# Reshaping a minibinder interface against a Vigna protein

The target is a putative plant transposon protein domain-containing protein from Vigna, possibly one domain of it: MASSSGSKRIKTTASNTERGQRRKEKVYSDLFLTKDHQKHYSSVHKRKLLMERKVVVMPNDIPRFTNTIRRRNWSALTTYPAPANVEVVKEFYTNAKIFSRNADPFASYVRGRYVPFNADTINDFLNTNWQATDEPTDYETLLGDEIDYEAIEKTLCIPGGTFQRNRQEQPLHIRRSLLTPLSKFWMALMLANISPSSHVSDITTNRAIILYCILTRKSINLGKLIANEITTCAHAPQAKAPLGHPSLITHLCEQAGVDISTPPFEMPRKPIDMAYYTQFCLDEEDVPIQPPQSPRIHHRPQTSTPSSDPYQMTDM

The starting design is a 63-residue minibinder: MKYTEKEKKQIKEARKFIKKARKKQEEDGDEDMADFIDAMERIIEADPLNYRFVVFTLKEELR

The binder has three helices. Helix 2 lies against target Thr231, Thr232, His235 and Pro237 and reaches the target loop from Lys97 to Phe106. The binder loop that follows meets target Lys224 and Asn228, while helix 3 covers target Leu143, Thr205 and Asn206.

All structures and outcomes here are computed, so experiments might show otherwise. Each variant is compared with the parent, the best design so far.

## E31K/E45L/F53Y/E61A

In binder helix 2, Glu31 has no stable contact and Glu45 pairs with target Arg101. In helix 3, Phe53 rests on target Asn228, and Glu61 touches target Pro237 and Gln238. Taken together, the replacements appear to favor binding in the model, and this variant becomes the parent.

Tyr53 adds hydrogen bonds to target Thr232 and the Asn228 backbone, while the other new residues make little or no contact. The added hydroxyl plausibly explains the gain, although it is not tested alone.

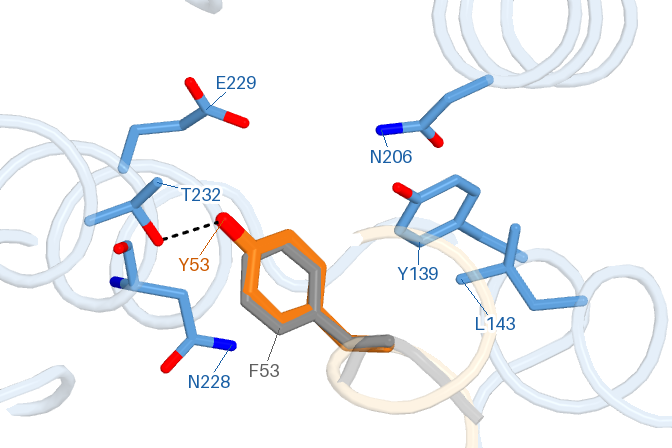
F53Y near target Asn228, Glu229 and Thr232, with the old side chain gray, the new one orange and target residues blue. Here and below, any dashes link polar atoms that lie close in one sampled model; the text goes by what most predictions agree on, which may be fewer bonds.

## F56I

Phe56, in binder helix 3, lies against target Leu143, Ile147, Thr205, Asn206 and Ile209. The F56I mutant is predicted to bind more avidly than the parent and is carried forward.

Ile56 keeps target Leu143, Thr205 and Asn206. Binder Tyr53 now reaches target Glu229, and binder Glu60 hydrogen-bonds to target Thr204. A smaller hydrophobic side chain may let the helix settle more snugly.

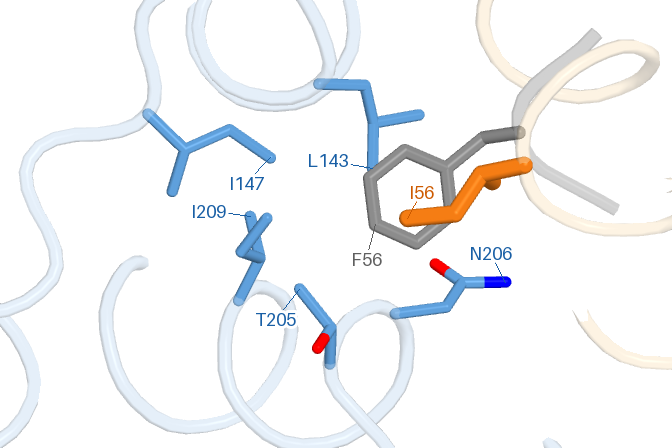
F56I among target Leu143, Ile147, Thr205, Asn206 and Ile209.

## M33Q/D47T/R52E/E60D

Binder Met33 touches target Pro237, and Asp47 forms a salt bridge with target Lys224. In helix 3, Arg52 hydrogen-bonds to the target Glu140 backbone, and Glu60 to target Thr204 through Asn206. One would expect this variant to bind far more weakly, so the parent stays.

No reliable bound arrangement emerges, leaving the cause uncertain. The lost salt bridge and a new negative charge near target Glu140 are both candidates.

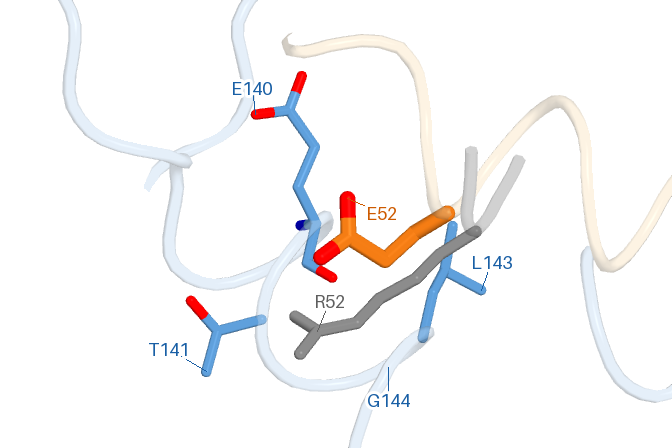
R52E beside target Glu140, Thr141, Leu143 and Gly144.

## Q10N

Gln10, in binder helix 1, has no lasting target contact. Predicted binding after Q10N is on par with that of the parent, which is retained. The shorter amide also finds no partner, which probably explains the tie.

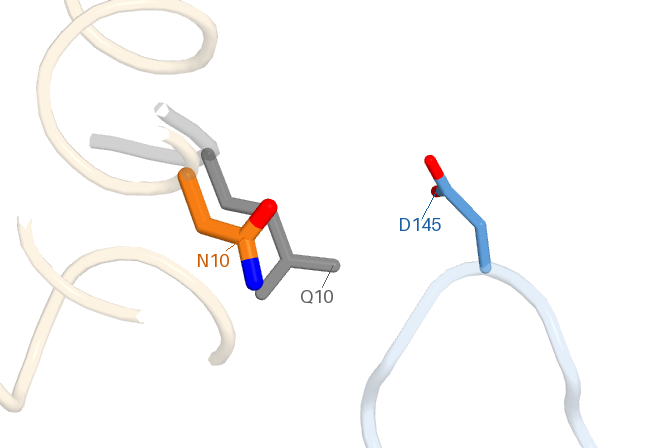
Q10N near target Asp145.

## K8I/R42K

Binder Lys8, in helix 1, has no stable contact. Arg42, in helix 2, touches target Ile98 and hydrogen-bonds to the target backbone at Ser100, Arg101 and Ala103. The pair is predicted to make the binder neither tighter nor looser and is not kept.

Ile8 stays unengaged. Lys42 retains one backbone bond and lies along target Ile98, Arg101 and Pro105, suggesting that another long, positive side chain can serve here.

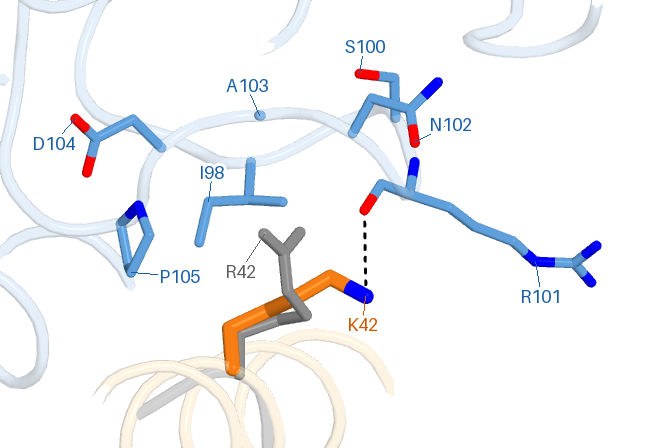
R42K against target Ile98 and the loop from Ser100 to Pro105.

## L45D/D47N/L49I/R63F

Binder Leu45 has no steady partner, while loop residues Asp47, Leu49 and Arg63 meet target Lys224, Pro136 and Leu172, respectively. These replacements greatly reduce predicted affinity and are discarded.

Ile49 keeps its contact, Phe63 loses its own, and Asp45 only grazes target Arg101. Neutral Asn47 cannot form the salt bridge to target Lys224, a likely cost, though the four effects cannot be separated.

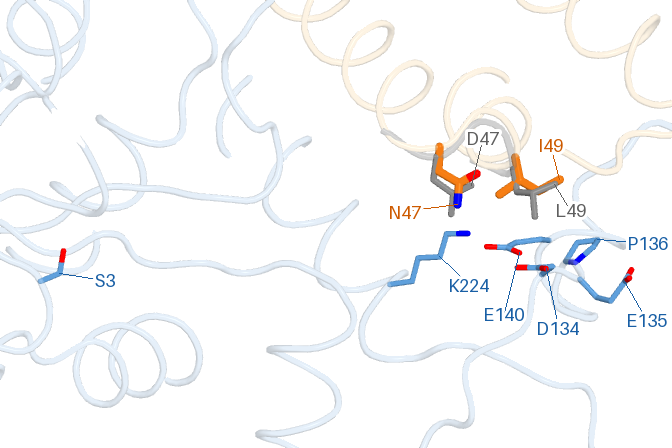
L49I and D47N near target Pro136, Glu140 and Lys224.

## E7Q/R42K/L49I/N50G

Binder Glu7 brushes target Pro136, and Leu49 rests on it. Arg42 holds the target loop around Arg101, and Asn50 hydrogen-bonds to target Asn228. As a group, the replacements appear to disfavor modelled binding strongly, and the parent stands.

Gln7 and Ile49 behave much as before, but Lys42 makes no backbone bonds and Gly50 loses the contact with target Asn228. Since R42K is tolerated alongside K8I, suspicion falls on glycine, which may also loosen the binder loop.

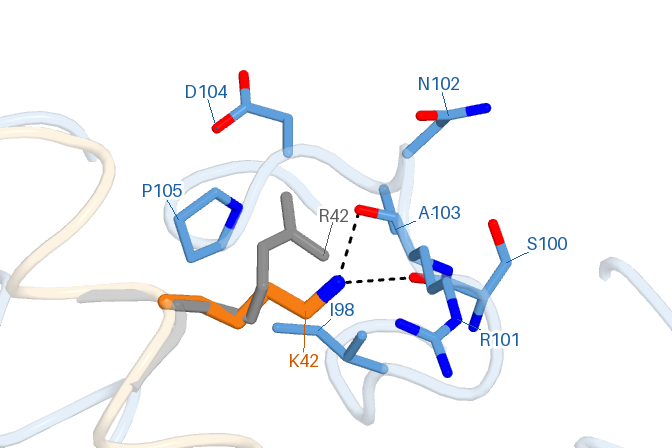
R42K with target Ile98, Arg101 and Pro105.

## N50H

Here only binder Asn50, the loop partner of target Asn228, changes. The mutant is expected to bind far less avidly than the parent and is dropped.

His50 keeps the hydrogen bond and also touches target Phe106 and Lys224. However, binder Ala46 leaves target Phe106, Leu49 leaves target Pro136, and Arg42 loses one backbone bond. The ring may be too bulky for this junction.

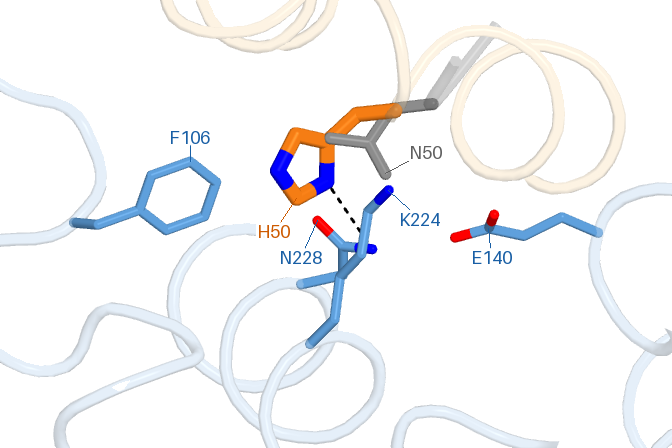
N50H among target Phe106, Glu140, Lys224 and Asn228.

## D35N/F36Y/R42Y/L45A

Along binder helix 2, Asp35 pairs with target Lys97, Phe36 covers target Thr232, His235 and Pro237, Arg42 bonds to the target loop backbone, and Leu45 is free. One would expect this variant to bind much more weakly than the parent, which remains.

Tyr36 preserves the ring contacts and Ala45 stays free, but Asn35 loses the salt bridge and Tyr42 the backbone bonds. Binder Ile43 and Tyr53 also lose contacts. Weaker polar anchoring may shift the whole interface.

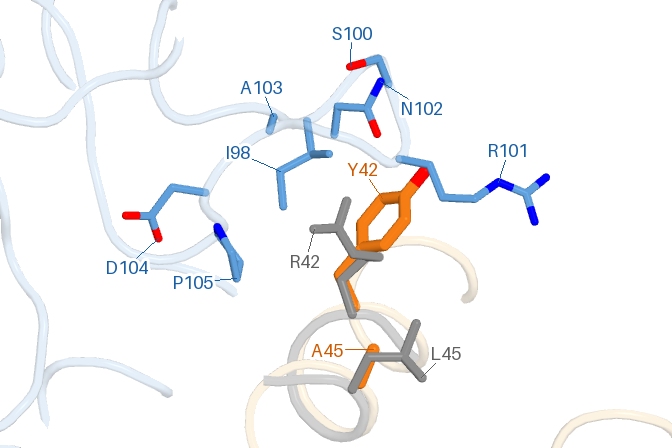
R42Y and L45A near target Ile98, Arg101 and Pro105.

## L45I

Leu45, in binder helix 2, makes no persistent contact. Computed binding after L45I matches that of the parent, and leucine stays. Isoleucine is equally unengaged, so its different branching probably matters little.

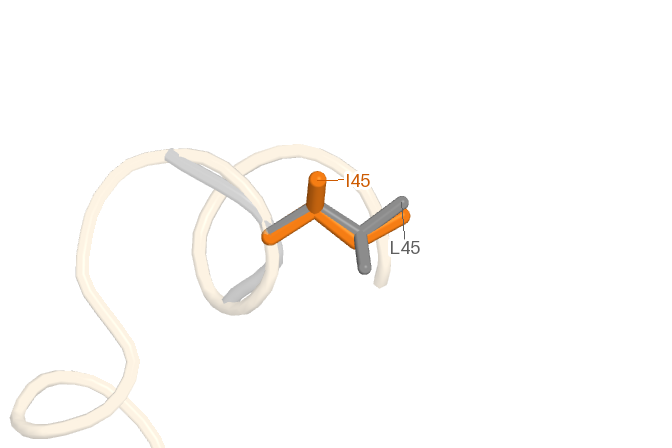
L45I, with no target residue close enough to draw.

## L45D/R52G

Binder Leu45 is free, whereas Arg52 bonds to the target Glu140 backbone and lies on target Leu143 and Gly144. The pair is predicted to give a tighter binder, and this variant becomes the parent.

Asp45 has no stable contact, and Gly52 only skims the target. The gains appear in binder helix 1: Lys6 pairs with target Asp145, Glu7 rests on target Pro136, and Gln10 bonds to the target Gly144 backbone. Removing the long arginine may let that helix approach, although neither replacement is tested alone.

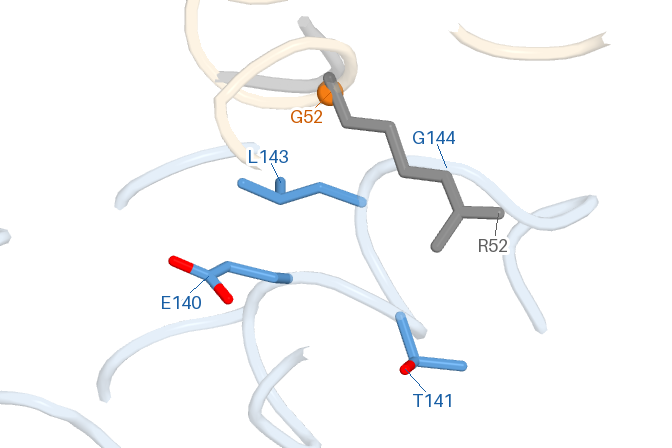
R52G beside target Glu140, Thr141, Leu143 and Gly144.

## E7W/F36L/A39Q/Y53N

Binder Glu7 touches target Pro136, Phe36 and Ala39 share target His235, and Tyr53 hydrogen-bonds to target Asn228, Glu229 and Thr232. The replacements sharply reduce predicted affinity and are not kept.

Trp7 maintains its contact, and Gln39 adds bonds to target Thr231 and His235. Yet Leu36 disengages, Asn53 scarcely reaches the target, and binder Met33 and Met40 lose their packing. Removing two aromatic rings probably leaves the center of the interface underfilled.

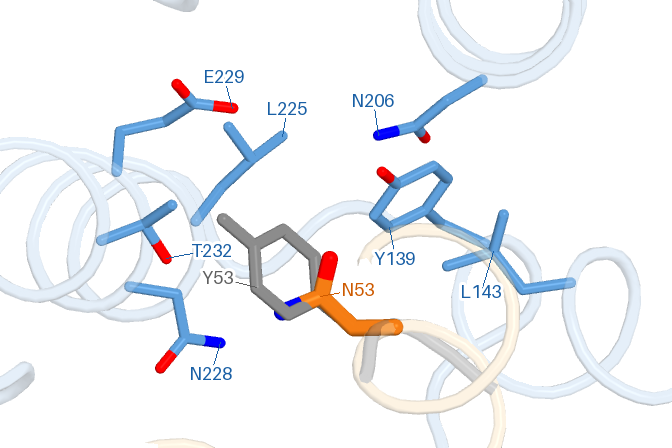
Y53N near target Leu143, Asn206, Asn228, Glu229 and Thr232.

## F36Y/L49A/Y51F/Y53F

Binder Phe36 sits by target His235, Leu49 on target Pro136, and Tyr51 on target Gly144, while Tyr53 hydrogen-bonds around target Asn228. Together, the replacements appear binding-neutral in the model, so the parent is unchanged.

All four positions stay in contact. Phe53 gives up the tyrosine's hydrogen bonds, but Tyr36 adds target Ala236, and the binder's first three residues gain contacts with target Asp134 through Pro136. Gains may offset losses.

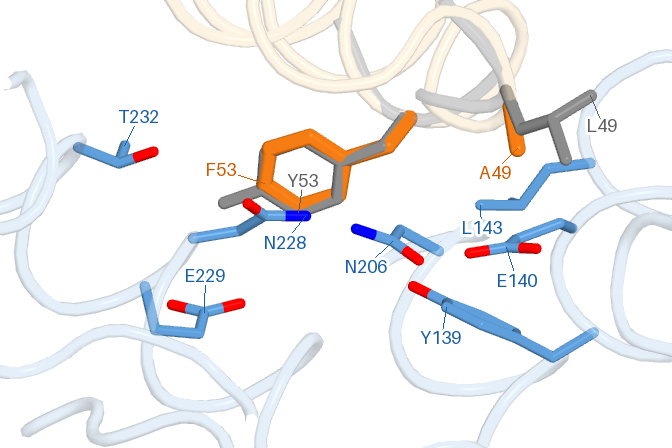
Y53F and L49A with target Glu140, Asn228, Glu229 and Thr232.

## N50H with Asp45 and Gly52

In the current parent, binder Asn50 still hydrogen-bonds to target Asn228. The N50H mutant is predicted to bind less avidly and is set aside.

His50 presses against target Phe106, Lys224 and Asn228 without that bond. Binder Gln10 also loses its bond to target Asp145, and Asp35 its bridge to target Lys97. Again, the ring seems to disturb how the binder sits.

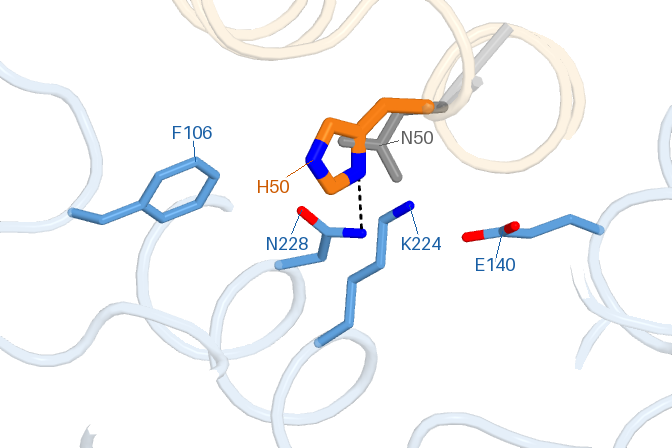
N50H near target Phe106, Lys224 and Asn228.

## What the target wants from a binder

The best design carries E31K/E45D/R52G/F53Y/F56I/E61A and is predicted to bind far better than the start, with a confidently modelled interface: MKYTEKEKKQIKEARKFIKKARKKQEEDGDKDMADFIDAMERIIDADPLNYGYVVITLKEALR

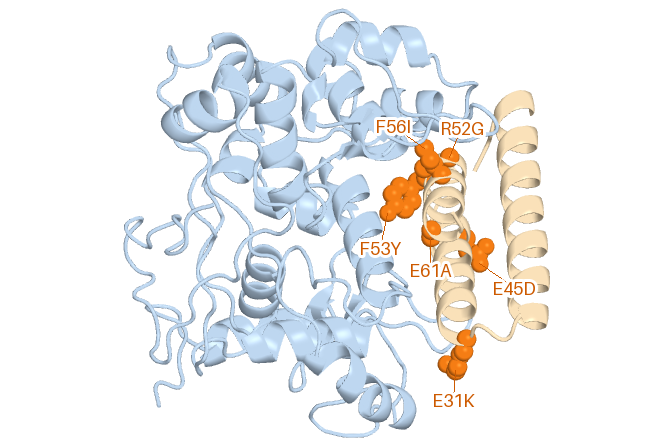
The final complex, with the target pale blue, the binder pale orange and side chains that differ from the start as orange spheres.

The predictions favor aromatic rings at binder positions 36 and 53, against the target surface from Asn228 to Pro237. Tyr53 adds hydrogen bonds, though phenylalanine is tolerated alongside other changes. At position 56, isoleucine is preferred to phenylalanine.

Around this core, they favor keeping the binder's polar anchors: Asp35 for target Lys97, Asp47 for target Lys224, Asn50 for target Asn228, Glu60 for target Thr204 through Asn206, and a long, positive side chain at 42. Except for Asn50, this evidence comes from combined replacements. Glycine at 52, introduced with Asp45, may help helix 1 engage, while position 45 accepts varied chemistry.

The predictions argue against histidine at binder position 50, and against combinations that strip the salt bridges or remove both central rings.